# Substitutions in an antibody Fv against SdhE

The target is the FAD assembly factor SdhE: MLYEKGQIGFPEFKAVTEKEMREARLKKLSFRAWRRGFKEADIILGNFADDRLPEMTPEELDIFEILLEVPDQDLYGWIIQRDPTPEDFRSVIMDQLNQYYKIAYTKI

The starting Fv, with each chain numbered sequentially: VH: QVQLQQSGAEVMKPGASVKISCKGTGYTFTDYVFEWVKQRPGHGLERIGEIFLFDGIGNYNEKFRGKATFTADKSSKTAYMQLSSLTSEDSAVYYCARLDGETIALDYWGQGTSVTVSS VL: DVLMTQTPLSLPVSLGDQASISCRSSQSLYLTNYGSLFEWYLQKPGQSPKLLIYKGSNLASGVPDRFSGSGSGTDFTLKISRVEAEDLGVYYCFQLLHFPDTFGGGTKLEIK

All structures and binding outcomes here are computed predictions, and none has been checked by experiment.

## CDR-H2 and the light-chain loops

What happens with VH Phe52Tyr, at a ring that rests against target Tyr101, Lys102 and Tyr105?

Result: Computed binding falls sharply, so the starting design remains the template, the best design so far on which each variant is built. The variant cannot be placed reliably on the target. The site may have no room for the added hydroxyl.

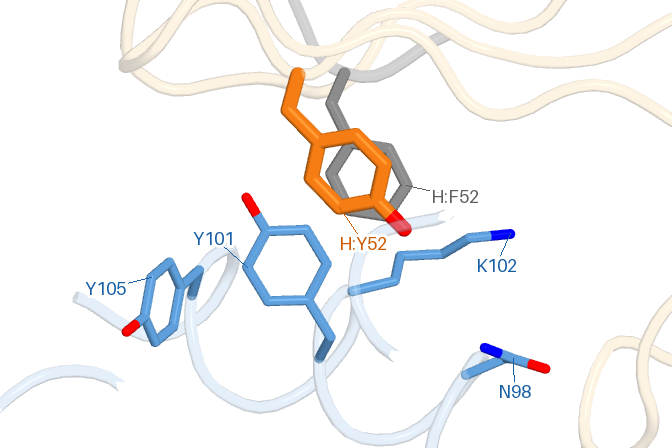
VH Phe52Tyr, with the old side chain in gray, the new one in orange and target Asn98, Tyr101, Lys102 and Tyr105 in blue. Dashes in these pictures mark polar contacts in a single prediction; the discussion ignores those that don't recur across predictions.

How does VL Thr32Glu fare, given that the threonine touches target Asp51 and hydrogen-bonds to its backbone?

Result: The variant is predicted to bind more weakly. The Fv shifts, leaving the glutamate near target Glu60 and in a backbone hydrogen bond with target Gln96. VH Glu35 loses its salt bridge to target Lys102, and VL Leu31 leaves target Asp51 and Arg52. Repulsion from this acidic surface is a likely cause.

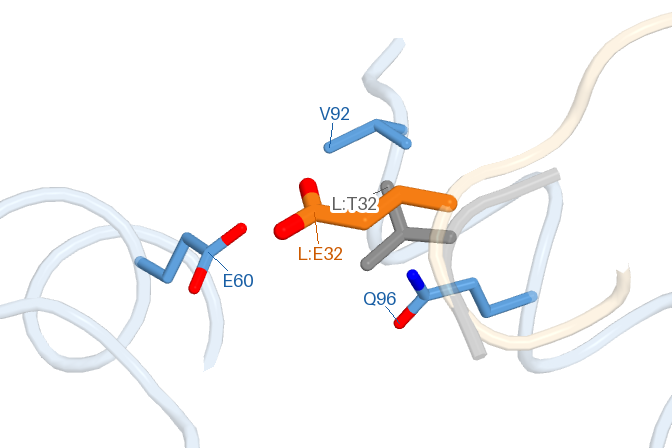
VL Thr32Glu, with the old binder laid onto the new pose, beside target Glu60, Val92 and Gln96.

VL Phe99 lies against target Gln99. What does VL Phe99Asn do?

Result: Computed binding drops steeply, and no dependable pose emerges. A small polar amide may be a poor substitute for the ring, though there are no contacts to confirm this.

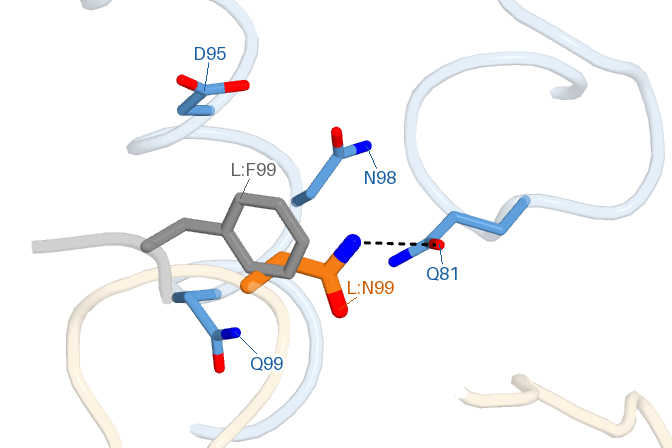
VL Phe99Asn with target Gln81, Asp95, Asn98 and Gln99.

What about VH Phe52Trp, which enlarges the ring beside target Tyr101, Lys102 and Tyr105?

Result: Much weaker binding is predicted, with no trustworthy model of the complex. Tryptophan and tyrosine both add bulk and a polar group, which suggests a snug site suited to phenylalanine.

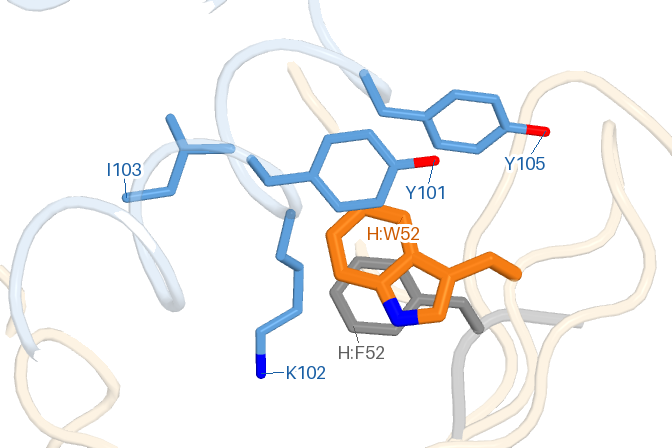
VH Phe52Trp with target Tyr101, Lys102, Ile103 and Tyr105.

What follows when VL Thr32Arg replaces the threonine that hydrogen-bonds to the backbone of target Asp51?

Result: Computed binding goes up greatly, and this variant becomes the template. The arginine gives up that hydrogen bond and lies along target Asp51 and Pro54. No salt bridge appears, but its positive charge probably suits a patch that includes target Asp50, Asp51 and Glu55, consistent with the opposite effect of glutamate.

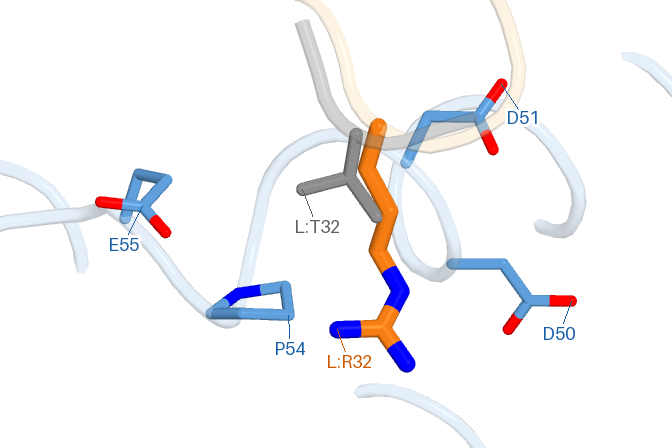
VL Thr32Arg with target Asp50, Asp51, Pro54 and Glu55.

## CDR-H1 at the rim

VH Tyr32 only grazes target Tyr105. What is the effect of VH Tyr32Val?

Result: The variant is predicted to bind far more weakly than the template. Valine grazes the same residue, so the contacts do not explain the loss. The tyrosine may help hold its own loop in shape.

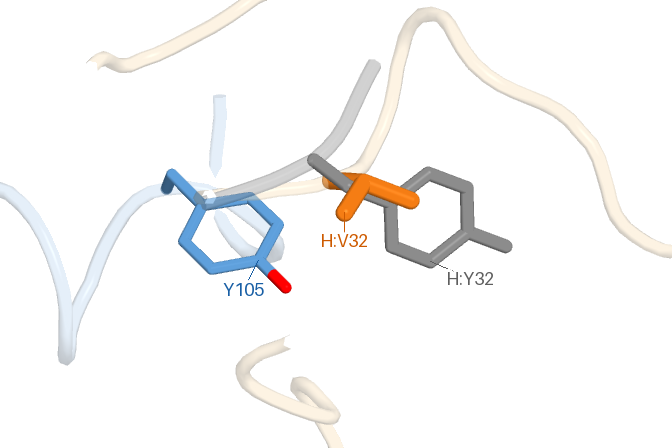
VH Tyr32Val with target Tyr105.

## Nonpolar contacts in CDR-L1, CDR-L3 and CDR-H2

What does VL Leu31Trp do where the leucine nestles among target Asp51, Arg52, Tyr100 and Ile103?

Result: Computed binding goes down a long way. Tryptophan reaches target Phe48 and Gln96 but leaves Ile103, while VL Arg32 loses target Asp51. VH Phe54 gains a backbone hydrogen bond to target Tyr105. The large ring seems to disturb contacts worth more than those it adds.

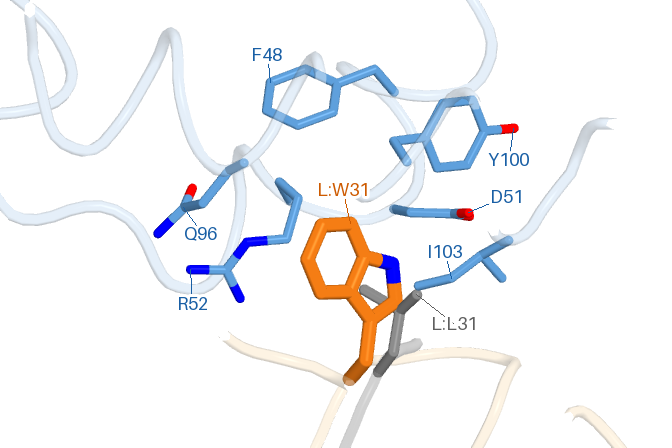
VL Leu31Trp with target Phe48, Asp51, Arg52, Gln96, Tyr100 and Ile103.

How does the template respond to VL Phe99Ala, which removes the ring lying against target Gln99?

Result: Computed binding is essentially unchanged, and the template keeps phenylalanine. Alanine makes only faint contact with target Gln99, so the ring appears to contribute little in this template. The earlier loss with asparagine may reflect its polarity or the different background.

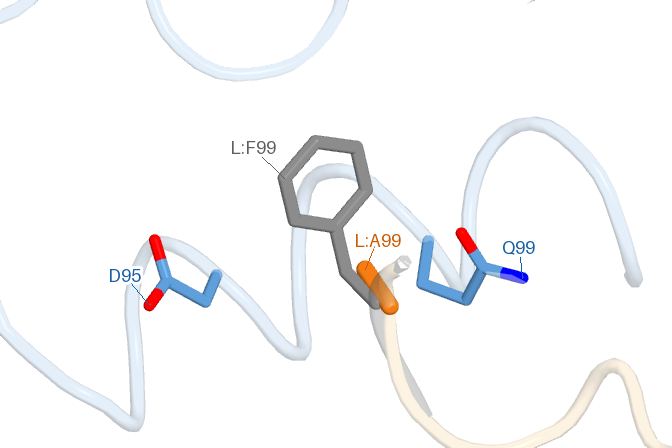
VL Phe99Ala with target Asp95 and Gln99.

With VL Arg32 in place, VH Phe52 contacts target Tyr101 and Lys102. How does VH Phe52Tyr fare here?

Result: Predicted binding is again far weaker, and the pose is uncertain. The same outcome in two templates points to a local difficulty with the hydroxyl.

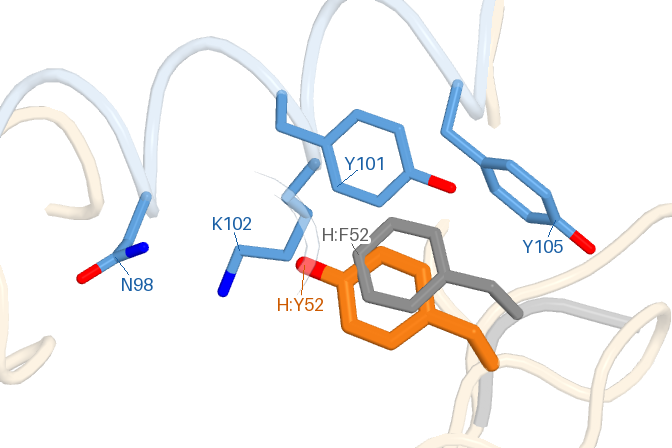
VH Phe52Tyr with target Asn98, Tyr101, Lys102 and Tyr105.

## CDR-L1 around target Asp51 and Ile103

VL Asn33 hydrogen-bonds to target Asp51. What comes of VL Asn33Asp?

Result: Computed binding declines sharply. The aspartate finds no lasting partner on the target, and VL Arg32 comes away from target Pro54. The likely reason is that an amide can donate a hydrogen bond to a carboxylate, whereas a second carboxylate repels it.

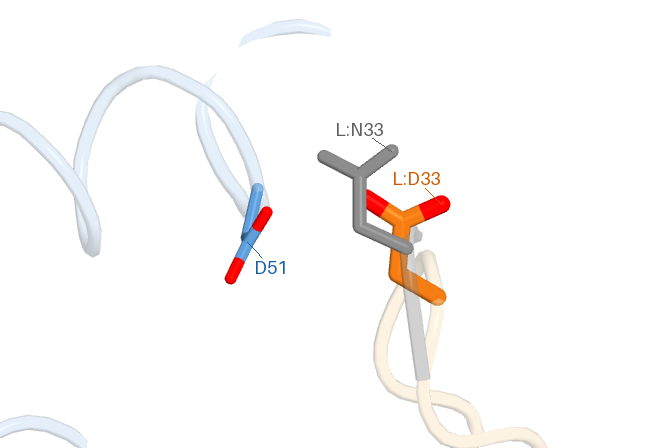
VL Asn33Asp with target Asp51.

What happens when VL Tyr34Phe takes the hydroxyl off a ring that leans on target Ile103?

Result: The variant is expected to bind much more weakly. Phenylalanine still meets target Ile103 and also touches Asp51, Tyr100 and Ala104, so the contacts offer no clear explanation. Touching more of the target need not improve a design.

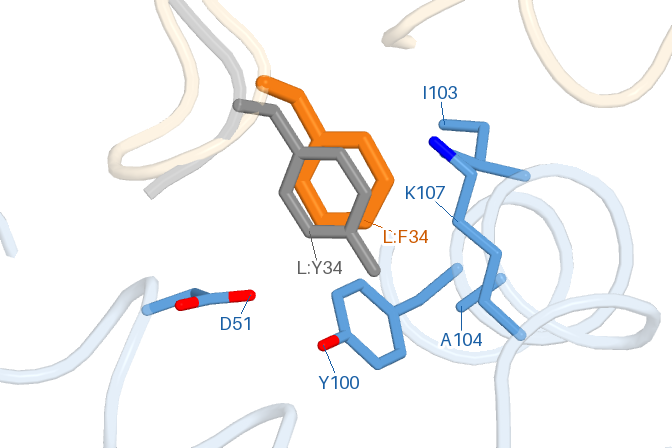
VL Tyr34Phe with target Asp51, Tyr100, Ile103, Ala104 and Lys107.

VL Arg32 runs along target Asp51 and Pro54. How does VL Arg32Tyr compare?

Result: There is a large fall in computed binding. Tyrosine keeps both contacts and adds a backbone-to-backbone hydrogen bond with target Asp51, while VH Asp31 gains a backbone hydrogen bond to target Tyr105. This suggests that arginine's charge matters more than the surface it covers.

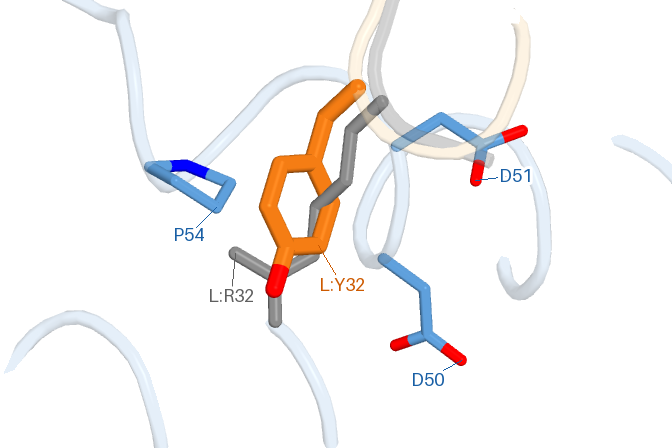
VL Arg32Tyr with target Asp50, Asp51 and Pro54.

## CDR-L3 and CDR-L1 against the target helices

VL Leu96 makes a backbone hydrogen bond to target Gln99. What does VL Leu96Ser change?

Result: Computed binding goes down steeply. The hydrogen bond survives, so target contacts do not account for the drop. The leucine side chain may brace the loop from within the Fv.

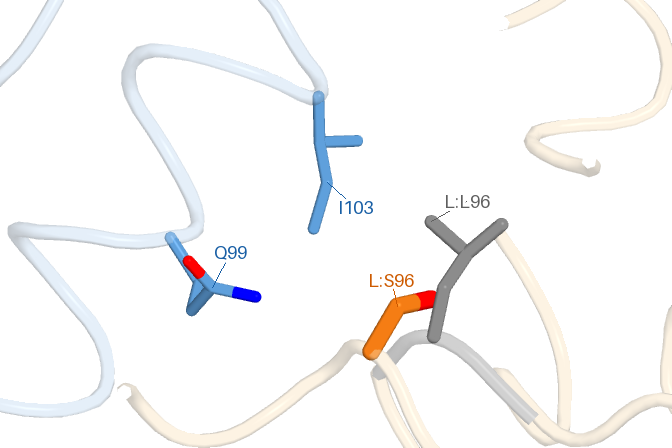
VL Leu96Ser with target Gln99 and Ile103.

What about VL Leu31Tyr, at the leucine surrounded by target Asp51, Arg52, Tyr100 and Ile103?

Result: Far weaker binding is predicted, and the Fv has no reliable placement. As with tryptophan, a rigid aromatic ring may fit poorly in the space that leucine fills.

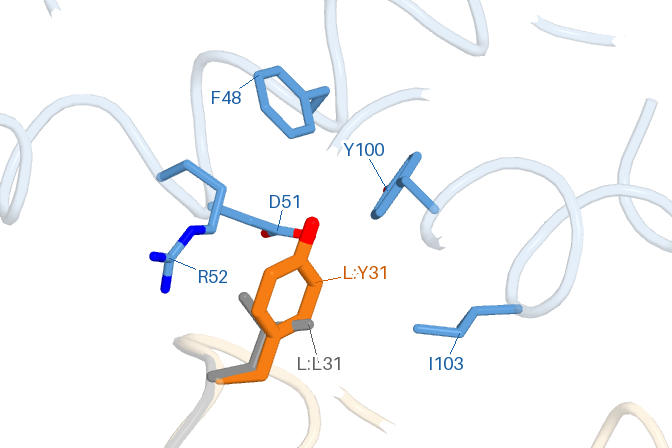
VL Leu31Tyr with target Phe48, Asp51, Arg52, Tyr100 and Ile103.

How does VL Leu96Arg fare, putting a long, charged side chain at the position with a backbone hydrogen bond to target Gln99?

Result: The variant is predicted to bind much more weakly, and its pose is unresolved. Together with the serine result, this suggests a need for a medium-sized nonpolar side chain.

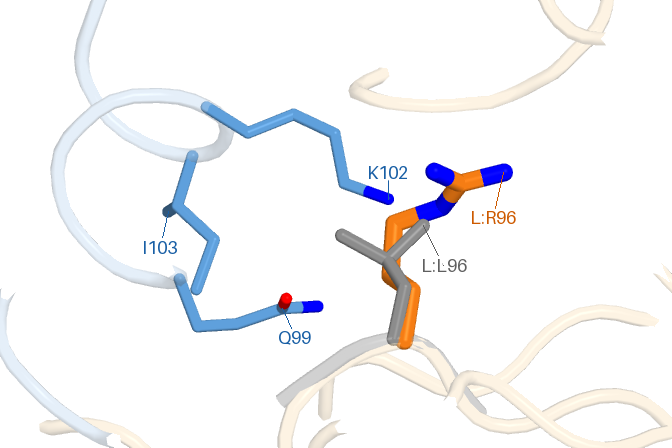
VL Leu96Arg, laid onto the earlier design's pose, with target Gln99, Lys102 and Ile103.

What does VL Leu31Gln do, replacing the leucine against target Asp51, Arg52, Tyr100 and Ile103 with a polar residue of similar size?

Result: Computed binding drops heavily, without a credible bound arrangement. Since both aromatic substitutions also fare badly, leucine probably supplies a suitable shape as well as a nonpolar surface.

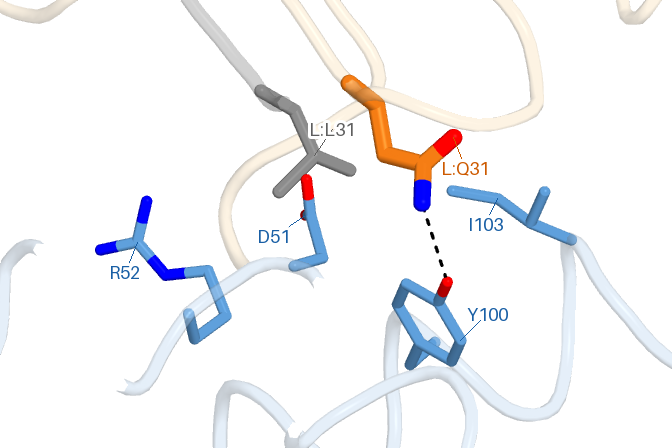
VL Leu31Gln with target Asp51, Arg52, Tyr100 and Ile103.

VL Leu97 only brushes target Gln99 and Ile103. What is the effect of VL Leu97Phe?

Result: The variant is predicted to bind more tightly and becomes the template, retaining VL Arg32. The phenylalanine settles against target Gln96. Its broad ring probably reaches surface that leucine leaves unused.

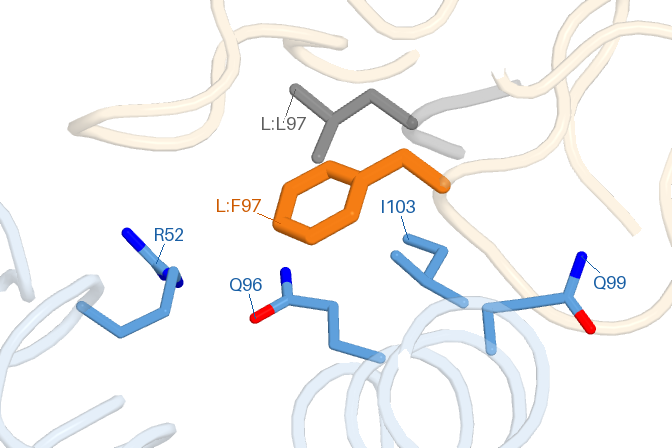
VL Leu97Phe with target Arg52, Gln96, Gln99 and Ile103.

VL Phe99 now contacts target Gln81, Asp95, Asn98 and Gln99, with a backbone-to-backbone hydrogen bond to Asp95. What does VL Phe99Ala do in this template?

Result: Computed binding falls greatly, so phenylalanine stays. Alanine just skims target Gln99, and VL Phe97 and His98 both lose target Gln96. New contacts from VH Ile57, VL Leu31 and VL Tyr34 to target Gln81, Ile103 and Tyr100, respectively, do not compensate. A ring that was dispensable earlier now appears to anchor the loop.

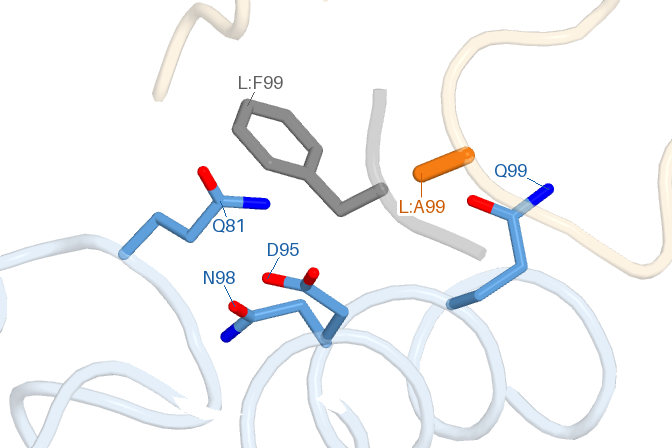
VL Phe99Ala with target Gln81, Asp95, Asn98 and Gln99.

## The whole interface

The best design overall carries VL Thr32Arg/Leu97Phe and is predicted to bind far more tightly than the start, with a confidently modelled interface.

Its sequence: VH: QVQLQQSGAEVMKPGASVKISCKGTGYTFTDYVFEWVKQRPGHGLERIGEIFLFDGIGNYNEKFRGKATFTADKSSKTAYMQLSSLTSEDSAVYYCARLDGETIALDYWGQGTSVTVSS VL: DVLMTQTPLSLPVSLGDQASISCRSSQSLYLRNYGSLFEWYLQKPGQSPKLLIYKGSNLASGVPDRFSGSGSGTDFTLKISRVEAEDLGVYYCFQLFHFPDTFGGGTKLEIK

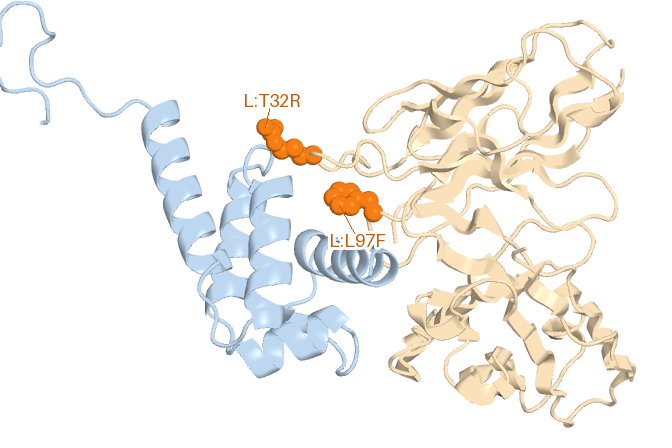
The final complex, with the target in pale blue, the binder in pale orange and the side chains of VL Thr32Arg/Leu97Phe as orange spheres.

The predictions favor a binder that covers the target from Asp95 to Thr106. Target Lys102 forms salt bridges with VH Glu35, VH Glu50 and VL Asp101, while target Ile103 meets VH Ile104, VL Tyr34 and VL Leu37. Of these binder positions only VL 34 is varied, and it prefers tyrosine to phenylalanine. Beside target Tyr101, Lys102 and Tyr105, VH 52 favors phenylalanine over larger rings.

Near target Asp51, the preferred set is a compact nonpolar leucine at VL 31, a positive arginine at VL 32 and a neutral hydrogen-bonding asparagine at VL 33. Facing target Gln96 and Gln99, it is leucine at VL 96 with phenylalanines at both VL 97 and VL 99.

The predictions argue against acidic residues at VL 32 or 33, aromatic or polar replacements at VL 31, and polar or charged ones at VL 96. They also urge caution in trimming rings that seem idle: VH Tyr32 matters despite scant target contact, and the value of VL Phe99 depends on its neighbors.